Student: The target is the antibiotic biosynthesis monooxygenase from Micromonospora.

Target sequence: MSDQRARVVFLVRVPVPRTEQFLAAYEEVRHLVADGVPGHVVDQVCRSSTDPEQWLITSEWASLADFEAWERTPEHRDLVRPMRECFTDARSLRFHIHAQTPAFAAG

Starting nanobody sequence: QVQLVESGGGLVQPGGSLRLSCVASGFTLSSFSSYVFGWFRQAPGKEREGLSLIFSRSSGYTSYSDSVKGRFTISRDNAKNTVYLQMNSLKPEDTAVYYCVAYRFRRGKITTYWGQGTQVTVSS

Predicted starting complex, target first:
Amino acid sequence: MSDQRARVVFLVRVPVPRTEQFLAAYEEVRHLVADGVPGHVVDQVCRSSTDPEQWLITSEWASLADFEAWERTPEHRDLVRPMRECFTDARSLRFHIHAQTPAFAAG
Amino acid sequence: QVQLVESGGGLVQPGGSLRLSCVASGFTLSSFSSYVFGWFRQAPGKEREGLSLIFSRSSGYTSYSDSVKGRFTISRDNAKNTVYLQMNSLKPEDTAVYYCVAYRFRRGKITTYWGQGTQVTVSS
Repeated sequence: MSDQRARVVFLVRVPVPRTEQFLAAYEEVRHLVADGVPGHVVDQVCRSSTDPEQWLITSEWASLADFEAWERTPEHRDLVRPMRECFTDARSLRFHIHAQTPAFAAG
Repeated sequence: QVQLVESGGGLVQPGGSLRLSCVASGFTLSSFSSYVFGWFRQAPGKEREGLSLIFSRSSGYTSYSDSVKGRFTISRDNAKNTVYLQMNSLKPEDTAVYYCVAYRFRRGKITTYWGQGTQVTVSS
């Protein structure tokens, strides 16, 4: 039996002048998390097609428990703080993945 | 094994400054520049508190806890394998043993290395 995979979504607002600072912080964090955090599968940062201040950070995890275990660590709090300082607003949503089209091979 | 040696602790009056150093050695298959470094402290009867991180990638991004933000500054000198913590505007509540920490994020694991600590005492 495998755990149900999870999707975590952060909807965040970043003022346009903070864009480079935000993306630099995200770049640092995403590689560390992908390399070292159990259960992490994929992470994406996306900019709204219509509102340059609106961003989406979304990640897939082997289970929601894996994400929640990471979220509780002191390492998580300290690691994400520089990125969070760029936000003027943030909303977190968590989902169990019900269905997914098979992934394509990386090219 | 990575070894971390802190120095620069001591007795200082409130409002004073200290600079801590953490010299790293013992690398086998990785370099100093590939590690995330940080500082923790532990006061008697309290849990260990994370103070600051300095990231391993080229940007040198840092993180600070609210208790020290604006007063403490972390930095690193990759040529000297050394991490620093500049502590300004020191308060009696900053009295603690200060530990250097190194993190390696690799292959689904976070490996953590600790120094032996250096005492900082802030009193009049």

Tutor: The structures and outcomes discussed here are a model's predictions, plausible but not verified by experiment.

Student: What does L53H do, in the binder's CDR2?

Tutor: By the model, it leaves the chance of binding about the same. Histidine rests against target D78 as leucine does, although binder Y61 loses touch with target A24. The parent sequence keeps leucine.

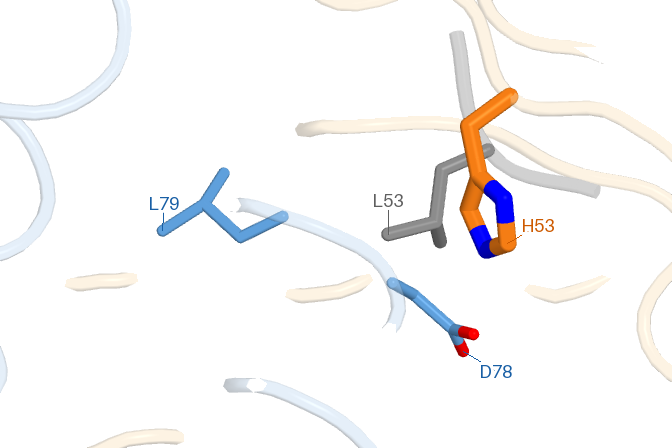
L53H beside target D78 and L79, with the old side chain in gray, the new one in orange and target residues in blue. In every panel, a dashed line is a polar contact in that particular model; some don't hold up in repeat predictions, and the text doesn't count them.

Student: And R106L, in CDR3?

Tutor: Predicted binding is essentially unchanged, so arginine stays. Both side chains only graze target D35 and G36, which suggests that the positive charge contributes little despite the nearby aspartate.

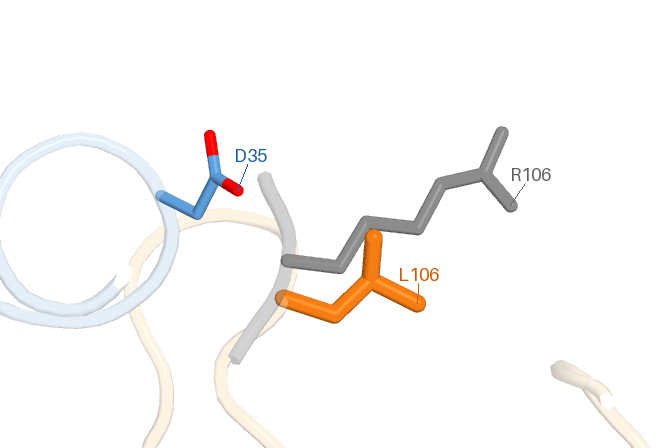
R106L near target D35.

Student: What about I110Y, further along that loop?

Tutor: This variant is far less likely to bind, by the model. Isoleucine lies against target G36, whereas with tyrosine the binder cannot be placed reliably. The larger ring may not fit, but there are no dependable new contacts to confirm that.

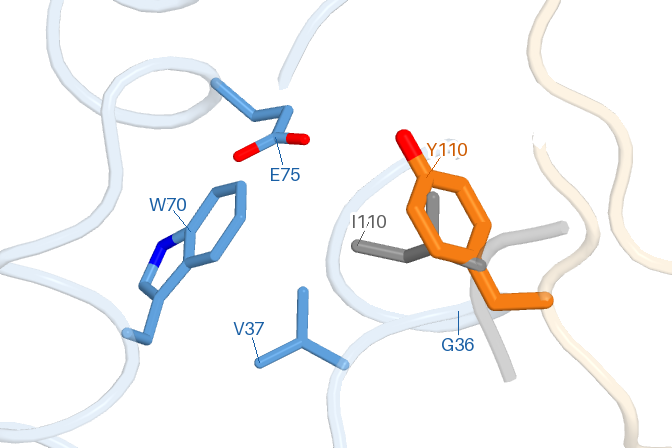
I110Y laid onto the parent's pose, with target G36, V37, W70 and E75.

Student: How does Y61F in CDR2 fare?

Tutor: The model finds it more likely to bind, and it becomes the parent sequence. Tyrosine touches target A24 and A25; phenylalanine keeps both and adds E28 and P82. Removing the hydroxyl probably lets the ring settle more closely against this helical surface, where alanine and proline offer nonpolar partners.

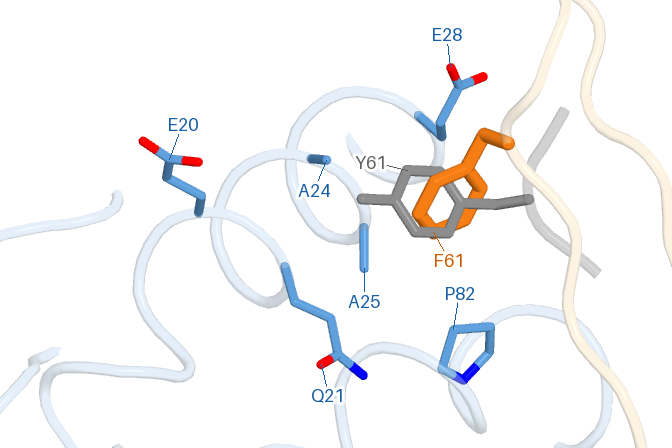
Y61F among target E20, Q21, A24, A25, E28 and P82.

Student: With F61 in place, what does R106Q do?

Tutor: It makes no real difference to the prediction and is not kept. Neutral, polar glutamine skims target D35 and G36 just as arginine does, consistent with a side chain that has little part in the interface.

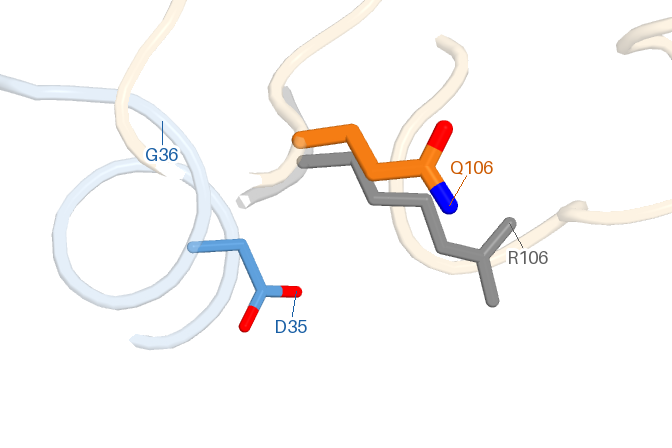
R106Q near target D35 and G36.

Student: What happens with R57K, in CDR2?

Tutor: Binding becomes less likely, according to the model. Arginine forms a salt bridge with target E27, lies along E28 and H31, and hydrogen-bonds to E28 through its backbone. Lysine only brushes E28 and H31. The charge is the same, so arginine's reach and broad, flat tip seem to be what count.

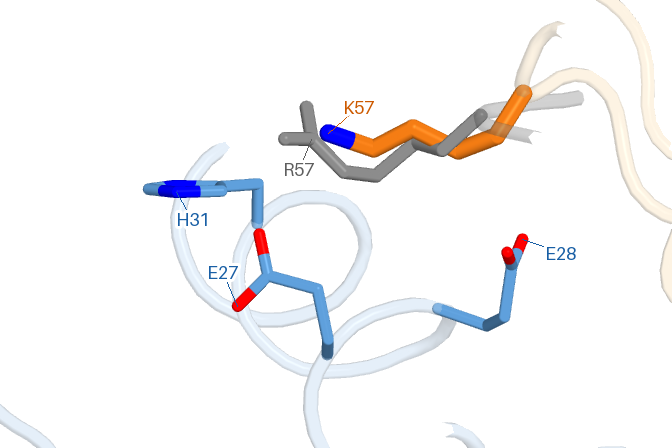
R57K with target E27, E28 and H31.

Student: And I110Y, now on the parent sequence carrying F61?

Tutor: Again the model makes it much less likely to bind. Here isoleucine sits against target W70, and the tyrosine variant has no trustworthy placement. An aromatic neighbour on the target does not guarantee room for another ring.

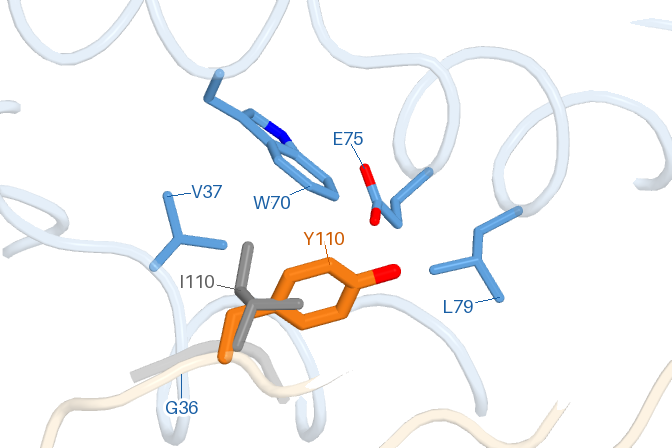
I110Y laid onto the pose of the F61 parent, with target G36, V37, W70, E75 and L79.

Student: What does L53Q give in CDR2?

Tutor: A variant that is less likely to bind, by the model. Leucine in this parent touches target D78 and L79. Glutamine keeps D78 and gains a hydrogen bond to target R81, but gives up L79. The polar bond apparently does not repay the lost hydrophobic contact.

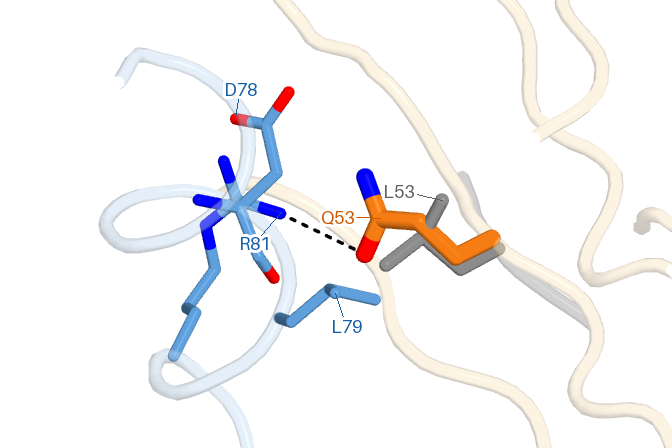
L53Q with target D78, L79 and R81.

Student: How about L29S, in CDR1?

Tutor: This one is far more likely to bind, by the model, and joins Y61F in the parent sequence. Neither leucine nor serine makes a consistent contact with the target, so the contacts do not explain it. A small polar residue might let the loop adopt a more suitable shape, but that is conjecture.

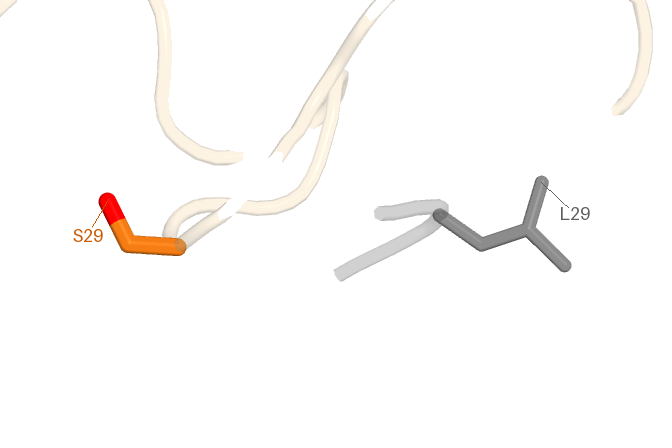
L29S with the old binder laid onto the new pose and no target residue close enough to draw.

Student: From that parent sequence, what does I110G do?

Tutor: The modelled likelihood of binding falls sharply. Isoleucine now nestles against target V37, W70 and E75, while the glycine variant finds no convincing position on the target. Glycine removes the side chain and can loosen CDR3. Together with tyrosine, it suggests that this spot needs a hydrophobic group of moderate size.

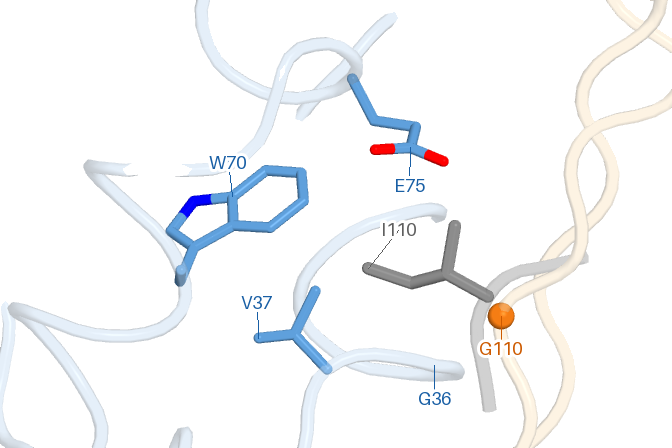
I110G with target G36, V37, W70 and E75.

Student: What if the charge is reversed with R106E?

Tutor: The model rates it about as likely to bind as the parent sequence, which stays as it is. Glutamate, like arginine, hardly meets target D35 and G36. Positive, negative, polar and hydrophobic side chains all appear acceptable here.

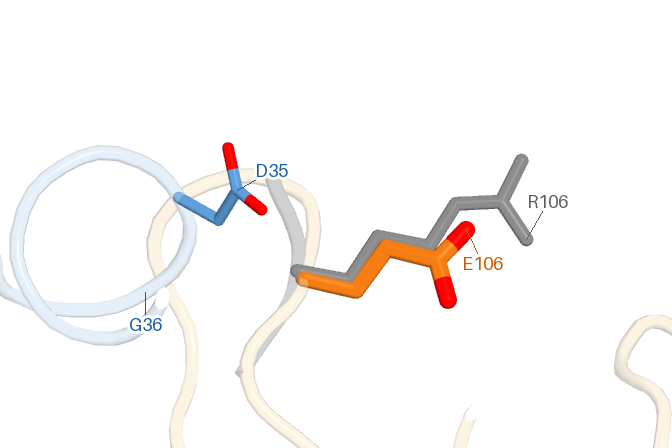
R106E near target D35 and G36.

Student: And S56P, in CDR2?

Tutor: It is much less likely to bind in the prediction. Serine only grazes target E28, and proline grazes E28 and L32, but the neighbours are disturbed. Binder R57 loses its backbone hydrogen bond to target E28, and binder L53 and F55 both lose target P82. Binder D66 also comes near the similarly charged target E85. Proline's rigid backbone probably distorts the loop.

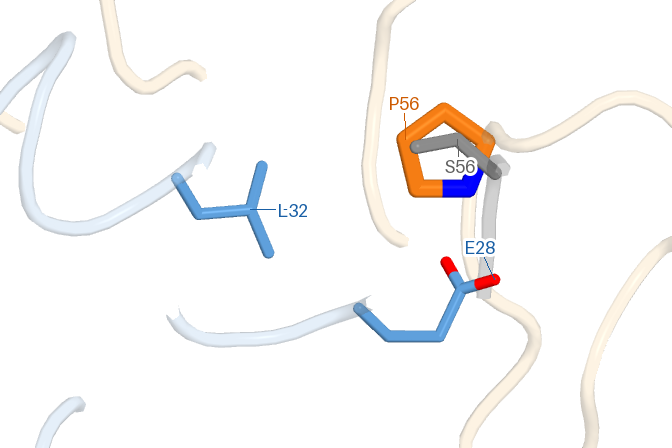
S56P with target E28 and L32.

Student: What comes of V36M in the binder's CDR1?

Tutor: A large drop in the predicted chance of binding. Valine touches target L32, whereas the longer methionine meets target L79, which binder L53 and Y103 both lose. Binder F55 gains target V29, and binder K69 gains a salt bridge to target E85, though binder D66 approaches that same acid. Methionine may be crowding its neighbours away from L79.

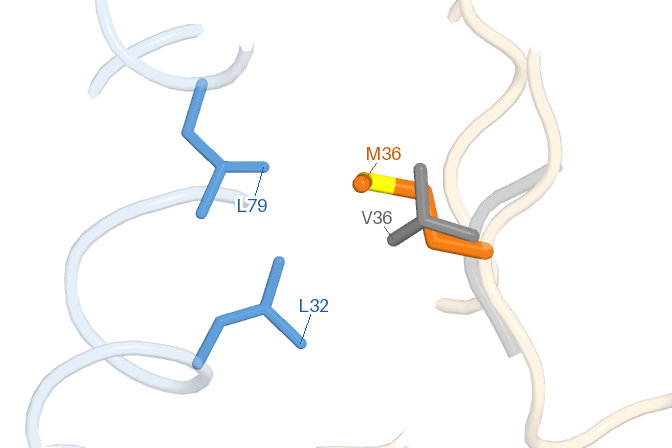
V36M with target L32 and L79.

Student: How does Y103I in CDR3 turn out?

Tutor: By the model, it is far less likely to bind. Tyrosine spans target E75, D78 and L79 and hydrogen-bonds to D78; isoleucine retains only E75. Binder F40, L53 and I110 also lose target D78, P82 and E75, respectively. L53 picks up D78, and target E85 again has both binder K69 and D66 nearby. The ring and hydroxyl seem to anchor the binder along this helix, though this change cannot separate their roles.

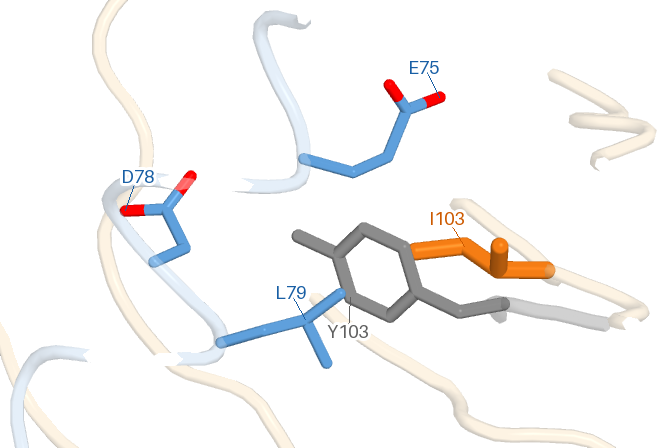
Y103I with target E75, D78 and L79.

Student: What about L53V, back in CDR2?

Tutor: The model puts its chance of binding far below that of the parent sequence. Leucine here reaches target L79 and P82, while the shorter valine meets only D78, and binder Y103 loses L79 too. New contacts from binder F55 to target V29 and binder K69 to target E85 do not compensate. Histidine is tolerated on an earlier parent and glutamine is not, so shape and reach probably matter beyond hydrophobicity alone.

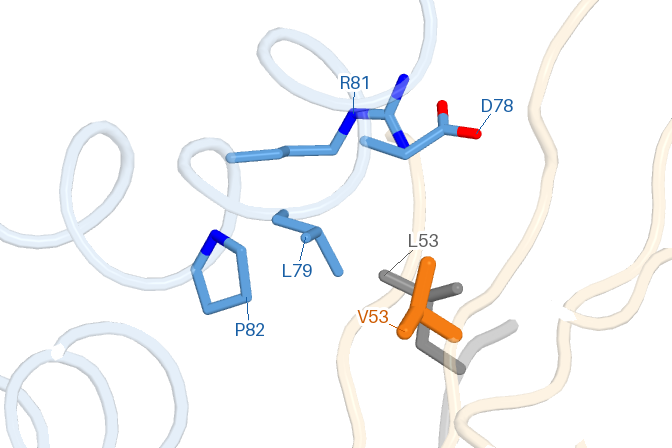
L53V with target D78, L79, R81 and P82.

Student: And K109G, in CDR3?

Tutor: Binding is predicted to be far less likely. Glycine keeps lysine's backbone hydrogen bond to the backbone of target G36, but neighbouring binder G108 loses its own to target D35. Two consecutive glycines may leave this stretch too flexible to stay paired with the target.

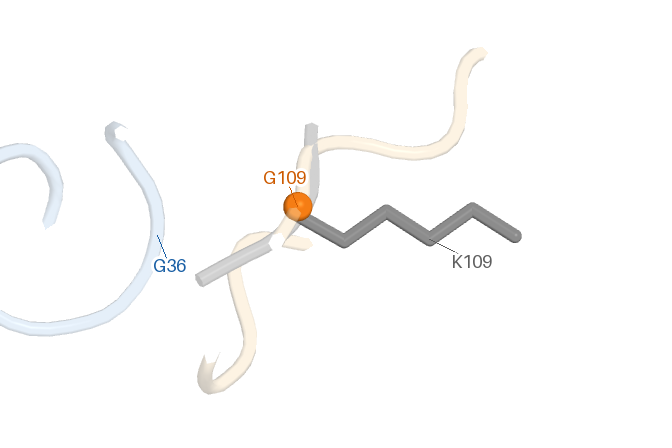
K109G beside target G36.

Student: Which design comes out best overall?

Tutor: The one carrying L29S/Y61F. By the model it is far more likely to bind than the starting nanobody, and its interface is predicted with moderate confidence.

Its sequence is: QVQLVESGGGLVQPGGSLRLSCVASGFTSSSFSSYVFGWFRQAPGKEREGLSLIFSRSSGFTSYSDSVKGRFTISRDNAKNTVYLQMNSLKPEDTAVYYCVAYRFRRGKITTYWGQGTQVTVSS

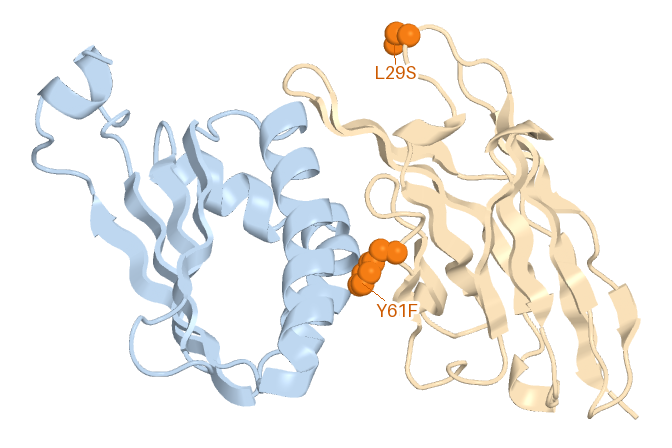
The whole final complex, with the target in pale blue, the binder in pale orange and the L29S/Y61F side chains as orange spheres.

Student: So what does this target want from a binder?

Tutor: The predictions favor closely fitted nonpolar side chains around target L32, L79 and P82, supplied by binder V36, L53, F55 and F105, although neither phenylalanine is varied here. They favor phenylalanine at binder position 61 against target A24 and A25, arginine at 57 along target E28 and H31, and tyrosine at 103 across target E75, D78 and L79. Isoleucine at 110 suits target V37 and W70, while the backbone of binder residues 107 to 109 pairs with target D35 and G36. Serine is preferred to leucine at binder position 29 for unclear reasons, and 106 accepts varied chemistry.

In the binder, the predictions argue against tyrosine or glycine at 110, valine or glutamine at 53, methionine at 36, lysine at 57 and isoleucine at 103. They also disfavor proline at 56 and glycine at 109, each of which costs a neighbour its backbone hydrogen bond to the target.